The surface covered by this binder was a largely hydrophobic patch, made of two helices and neighbouring loops, on a response regulator transcription factor from Rhizorhabdus. The binder was an 88-residue, three-helix minibinder. All structures and binding effects here were predicted by computer, and none is an experimental finding.

Target sequence: MSVVLFGGKRGVGCGRPAEMTSKRLYLIDDEAVVRASIVSLLQVDGVWDHVEFATADDFLEALAGLSPGCVLVDLQLPGSSGSVVVEALATGPQRFPFIVVTGFSDFSTAVHMFRRGAVDFLHKPFDPVALIDALDRALHRLQYGGERREVAEDVRQRIAGLSEDERRLMALVFEGASNAEIAIELHADPRDVQRARAMVLAKIGAPSIFDAMRVFALAGAL

Starting binder: MTKQQLRELMKHVKKQADIVVDVFRERGRENPRDREKAEEIRELFDEIMDVLYDEFDAIERGEERNYRKFLREISRLFNRIWRVMFSD

The predicted pose of the binder on its target:
Amino acid sequence: MSVVLFGGKRGVGCGRPAEMTSKRLYLIDDEAVVRASIVSLLQVDGVWDHVEFATADDFLEALAGLSPGCVLVDLQLPGSSGSVVVEALATGPQRFPFIVVTGFSDFSTAVHMFRRGAVDFLHKPFDPVALIDALDRALHRLQYGGERREVAEDVRQRIAGLSEDERRLMALVFEGASNAEIAIELHADPRDVQRARAMVLAKIGAPSIFDAMRVFALAGAL
Amino acid sequence: MTKQQLRELMKHVKKQADIVVDVFRERGRENPRDREKAEEIRELFDEIMDVLYDEFDAIERGEERNYRKFLREISRLFNRIWRVMFSD
């Protein structure tokens, strides 16, 4: 009888491979201090090759010659908006999984970015753990041809308990409908709409509508 | 993490800390809040360096290491840096 020799005894710690030498990041943000701090964090996570761009136009000019890699792009750039980068990557070969960051929250913008295939949408200042997790998902897409990494069971279970009516409500919220507009559409009292929104946030453990939108997007329900 | 990887990380973090602090220090010539940010950020990067030095020393002594705990400590400090950086 052969006993499987497994890394469980050998790799109980973090379980991570010793080598992360193929990590590539294209970092597009106009603030040198932001870029420097992100680069510092990335080096703690592993060995990252990185190329920095201060503008969208500089990145786009270089794009045809770039090796495949993850992209972290700020929407708020001088000159052309970072959304120009997103559109270029969304319509091209899927060799540049991208994460969008911004200092400004806008539901319609966030929904649009996810529908264009963004790995994640992060509001500044973002949690370093959230950034590392988003980069891990982007790397997974890069390595496996756009296959999604399995979403944590907790995220999927957060929305699994929502009724069809609650999902319909949230779809309208994410499209920017007001409580009055939702009430008309659903034939309900506006006070019931506000209460239902609060209950959905509580059910999924989201402290805000923006966080709820991220949860739906990560679960593939947006 | 190997000793060599950690040595290179310490060099990199020190270089990036100088870049960030110097920018806020220069801005702080005209804006007292940015002067405050420069000092706060310097202190936080110094804490990161202390964590890295402690990790290096522990590896030198052959101590068993917990990478997840190490990453969590570093991430907490970067969170504080970013909150200062993006504050009004």

Each candidate carried one or more swaps made in the parent sequence, the best design up to that point, and was compared with it.

## Candidate 1: L9W

L9W, in the binder's first helix, was predicted to preserve affinity. Neither the starting design nor this bulkier variant had a reliable placement on the target, so there were no contacts to compare. The parent sequence stayed.

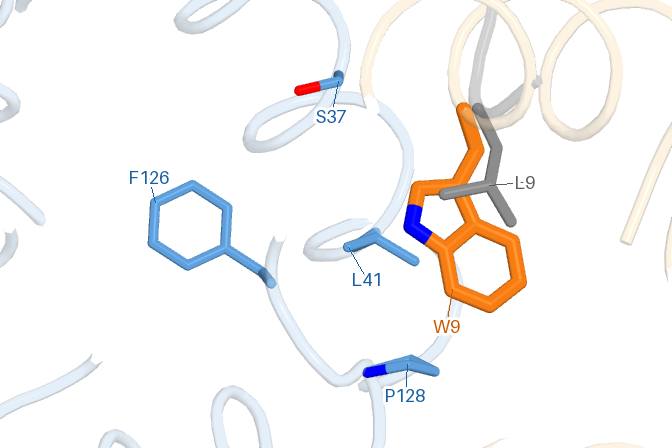
L9W near target S37, L41, F126 and P128, with the two binders overlaid, the old side chain gray, the new one orange and target residues blue. Only one of the repeated predictions is pictured each time, with dashes for its possible hydrogen bonds; the text goes by what most predictions agree on, which may be fewer bonds.

## Candidate 2: F78M

Predicted affinity fell after F78M. This third-helix swap traded an aromatic ring for a flexible chain, but with both poses uncertain, no contact could explain the decline. F78 was retained.

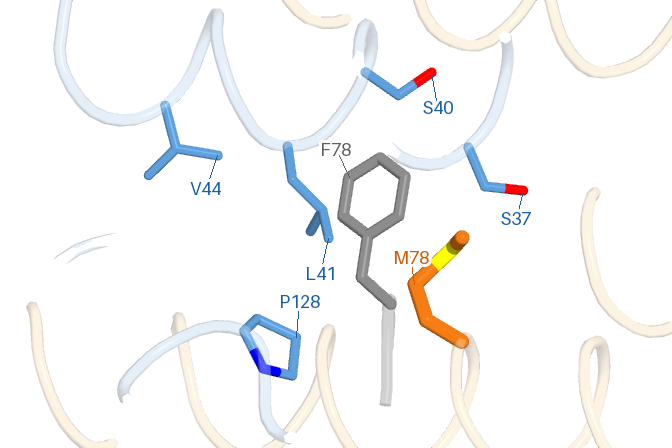
F78M with target S37, S40, L41, V44 and P128.

## Candidate 3: I74M

With I74M, also in the third helix, the binder likely ranked below the parent sequence. Methionine is hydrophobic like isoleucine but unbranched. The placement remained unresolved, leaving the cause unknown, and the swap was dropped.

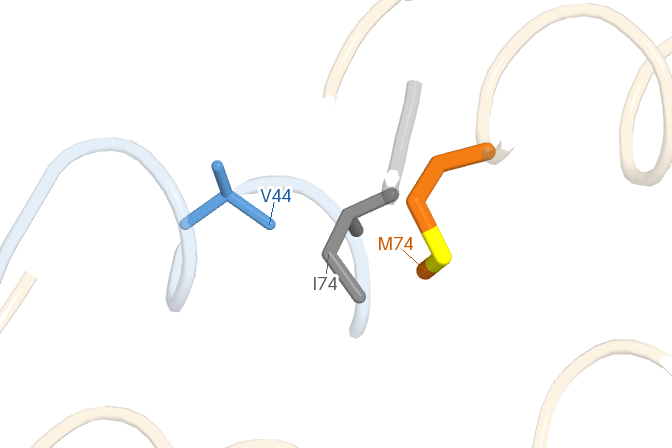
I74M beside target V44.

## Candidate 4: W82L

With W82L, the binder's modelled hold on the target loosened. Leucine offers less surface than tryptophan and cannot donate a side-chain hydrogen bond, though neither version docked convincingly enough to show whether that mattered. W82 stayed in the third helix.

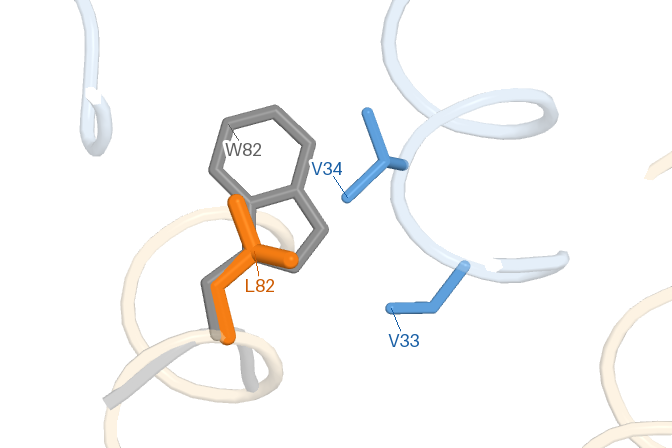
W82L near target V33 and V34, with the binders overlaid.

## Candidate 5: F24Y

Introducing F24Y improved predicted binding. A credible pose emerged, with Y24 in the first helix resting against target V33. Tyrosine keeps the ring and adds a hydroxyl, which might suit a partly exposed site, but no hydrogen bond to the target accounted for the gain. This became the parent sequence.

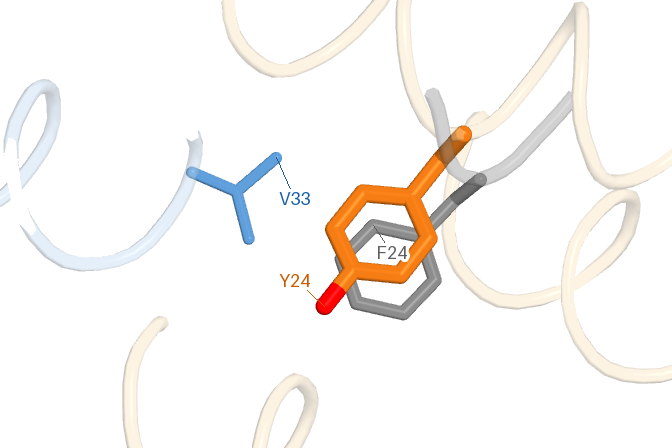
F24Y beside target V33.

## Candidate 6: F78Y

With F78Y in place, the binder was predicted to underperform the parent sequence. F78 had lain against target S40, L41 and P128, whereas the variant lost its defined pose. In this background, the extra hydroxyl may have been hard to accommodate. The swap was set aside.

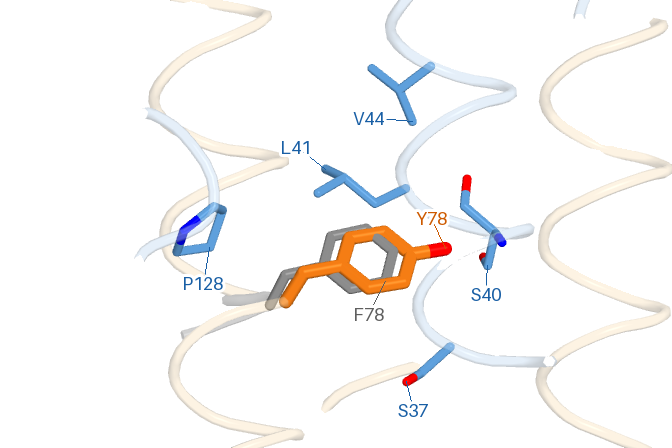
F78Y overlaid on the parent's pose, with target S40, L41 and P128.

## Candidate 7: H12D

H12D, in the first helix, was predicted to lower affinity. Both side chains touched target Q43, so the contacts did not explain the loss. One possibility was that a negative charge suited this region poorly, with target D45 nearby in sequence. H12 remained.

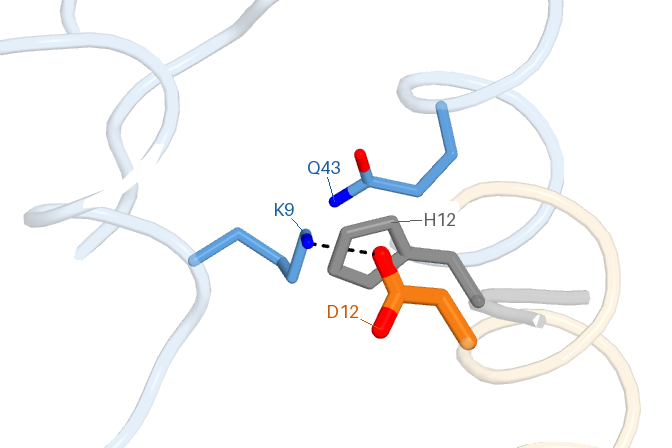
H12D with target K9 and Q43.

## Candidate 8: Y67A, I74L, F86I

Computed affinity dropped after Y67A, I74L and F86I, all in the third helix. Y67 had grazed target V44 and D45, I74 had leaned on V44, and F86 had covered V34, K124 and P125. The variant had no dependable pose. Removing two rings and reshaping a hydrophobic contact may have spoiled the fit, but no single swap could be blamed. None was kept.

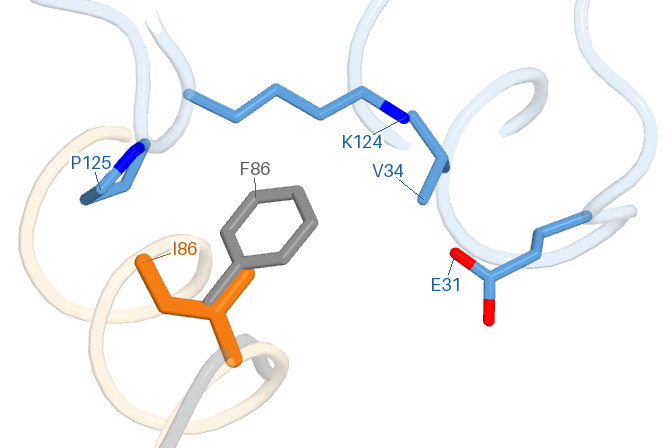
F86I overlaid on the parent's pose, with target V34, K124 and P125.

## Candidate 9: Y67E, N79W, W82Y

With Y67E, N79W and W82Y, the binder likely ranked far below the parent sequence. Y67 had brushed target V44 and D45, and N79 had touched P128. W82 had hydrogen-bonded to S37 while nestling against I38, L41, F126, P128 and L131. The pose became uncertain, and the set was discarded. Shrinking that central ring, adding bulk nearby or placing an acid near D45 could each have contributed.

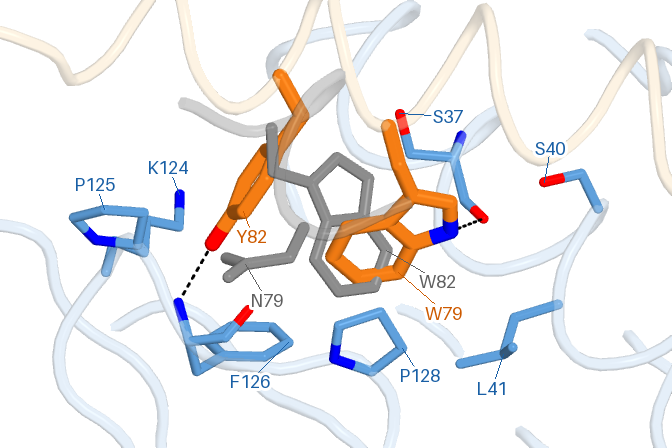
W82Y and N79W with target S37, L41, F126 and P128.

## Candidate 10: L9R

With L9R, the predicted hold on the target tightened greatly. L9 had met target Q43 and V44. R9 met Q43 and the loop residue G46, while L52 in the binder's second helix gained contact with V44. Arginine's long, positively charged side chain probably suited this helix end beside acidic D45, although no salt bridge appeared. The candidate became the parent sequence.

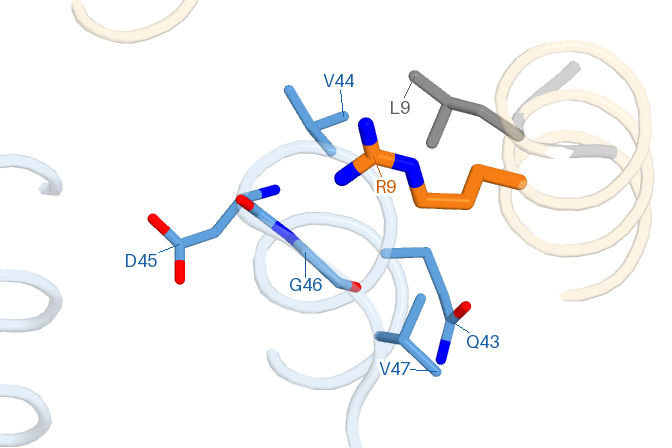
L9R with target Q43, V44, D45 and G46.

## Candidate 11: S75L, F78Y, F86Y

Introducing S75L, F78Y and F86Y together improved modelled binding. S75 had only skimmed target P128 and V129, whereas L75 offered a larger hydrophobic surface to P128 and I132. Y78 kept the packing against S40 and L41, exchanged P128 for V44, and hydrogen-bonded to S40 and to the backbone of S40 and L41. Y86 stayed against K124 and P125 but left V34. Elsewhere, binder R9 shifted from Q43 to D45, V13 reached V44, and V20 reached S37.

All three swaps were carried forward, with no way to divide the credit. Since F78Y alone had been unfavorable earlier, its effect seemed to depend on the rest of the sequence.

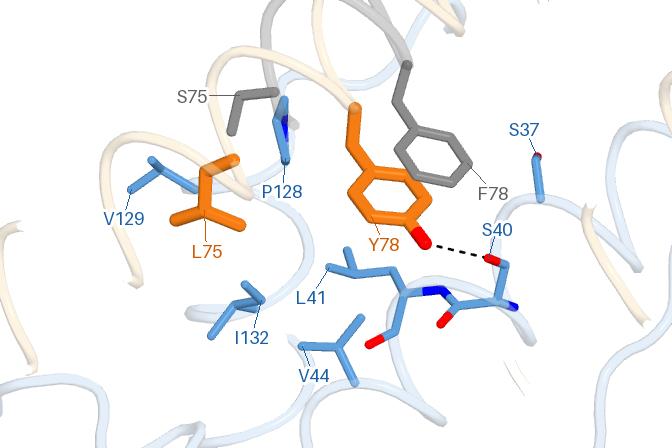
F78Y and S75L with target S40, L41, V44, P128 and I132.

## Candidate 12: M1I, H12Q, Q16S

With M1I, H12Q and Q16S in place, the binder roughly matched the parent sequence in predicted binding. Position 1 had no lasting target contact either way, and Q12 touched Q43 as histidine had. The shorter S16 kept target S40 but lost A36 and V39, while binder R9 regained Q43. These changes were either minor or offsetting, and the parent sequence stood.

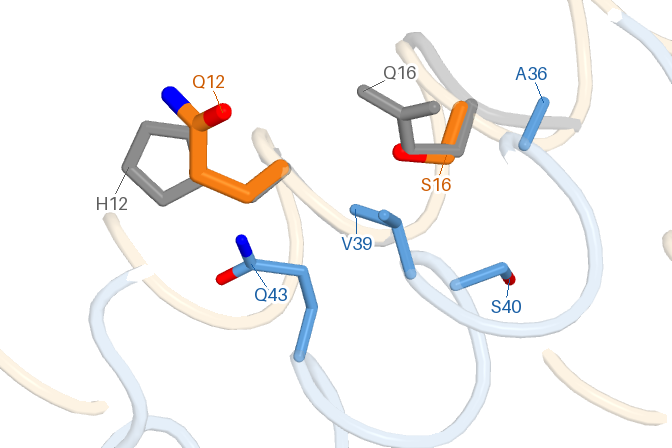
Q16S and H12Q with target A36, V39, S40 and Q43.

## Candidate 13: Y78Q

Y78Q was predicted to leave affinity about the same. Tyrosine's hydrogen bonds to target S40 and L41 gave way to one with the S37 backbone. Q78 lay against L41 and P128, and binder F45 picked up S40. The new contacts apparently compensated, suggesting that the ring was dispensable in this background. Y78 was retained.

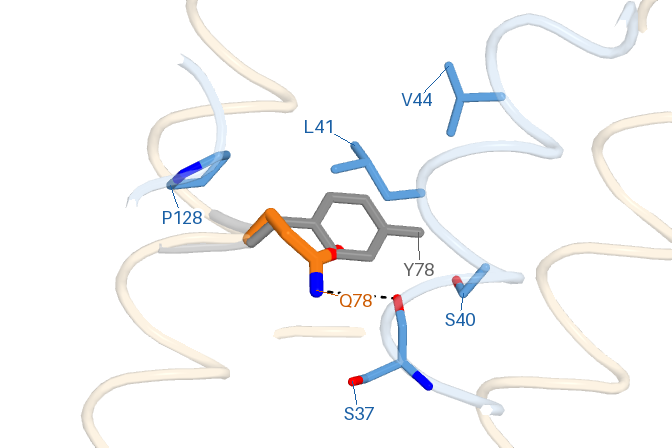
Y78Q with target S37, S40, L41, V44 and P128.

## Candidate 14: N79S

Predicted affinity was essentially unchanged after N79S. Both small polar side chains touched target P128, so the asparagine's amide seemed to add little. The parent sequence was kept.

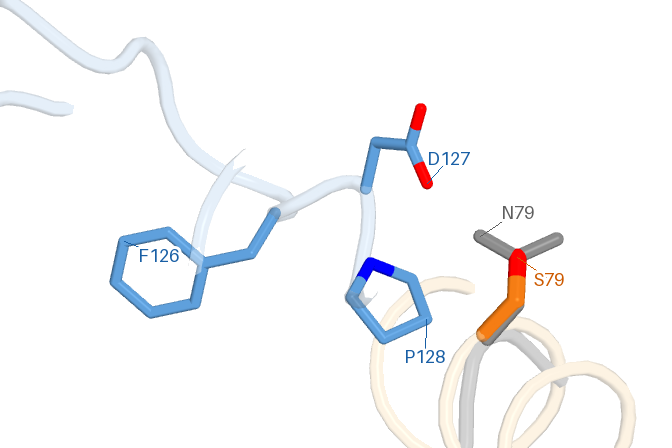
N79S with target F126, D127 and P128.

## Candidate 15: Y86E

With Y86E, the binder likely ranked far below the parent sequence. Y86 had rested on target K124 and P125, and the variant could no longer be placed reliably. Glutamate might seem a natural partner for lysine, but this site probably needed a broad ring against the proline and the lysine's hydrocarbon stem. Y86 stayed.

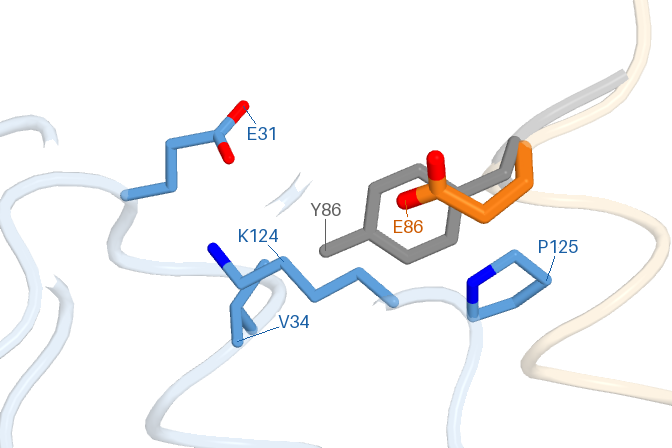
Y86E overlaid on the parent's pose, with target E31, V34, K124 and P125.

## Candidate 16: Q16T, N79Q, W82Y

With Q16T, N79Q and W82Y, the computed hold loosened. T16 lost target V39, and Q79 still touched P128. Y82 hydrogen-bonded to the S37 backbone but lacked tryptophan's contacts with I38, L41 and L131. Binder R9 traded its backbone hydrogen bond and packing at D45 for Q43, V13 lost Q43, and L75 gained V129. A less well filled hydrophobic site at position 82 was a plausible cause, though not an isolated one. The swaps were dropped.

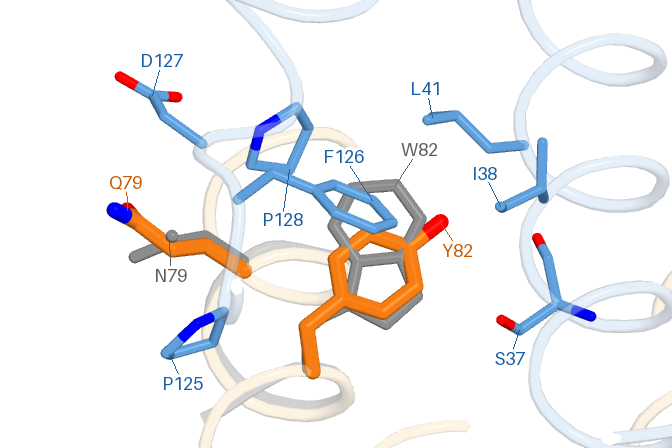
W82Y and N79Q with target S37, I38, L41, F126 and P128.

## What the target wanted

The best design was candidate 11, carrying L9R, F24Y, S75L, F78Y and F86Y. It had a confidently modelled interface and was predicted to bind far better than the starting design.

Final binder: MTKQQLRERMKHVKKQADIVVDVYRERGRENPRDREKAEEIRELFDEIMDVLYDEFDAIERGEERNYRKFLREILRLYNRIWRVMYSD

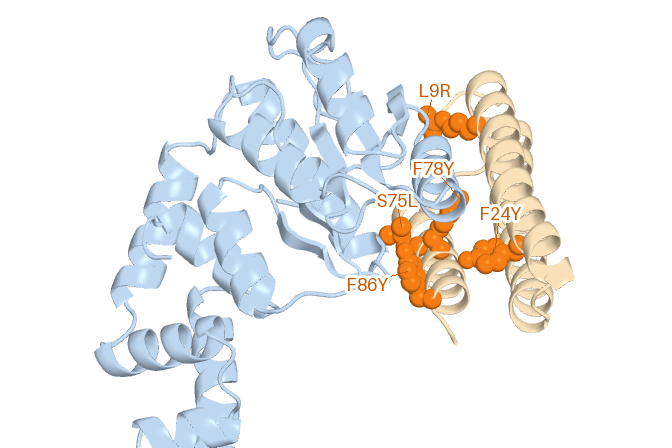
The final complex, with the target pale blue, the binder pale orange and side chains that differ from the start as orange spheres.

On the binder's third helix, the predictions favored tryptophan at 82, spanning the hydrophobic site around target L41 and F126, and an aromatic ring at 86, over K124 and P125. Hydrophobic I74 and L75 covered target V44 and P128 respectively. Position 78 accepted hydrogen-bonding tyrosine or glutamine in the later background, and 79 accepted asparagine or serine.

On the first helix, they favored arginine at 9, which in the final model hydrogen-bonded to the backbone of target V44 and D45, and tyrosine at 24, against V33. They argued against acidic residues at binder positions 12 and 86, and against shrinking W82, since every candidate that did so fared worse.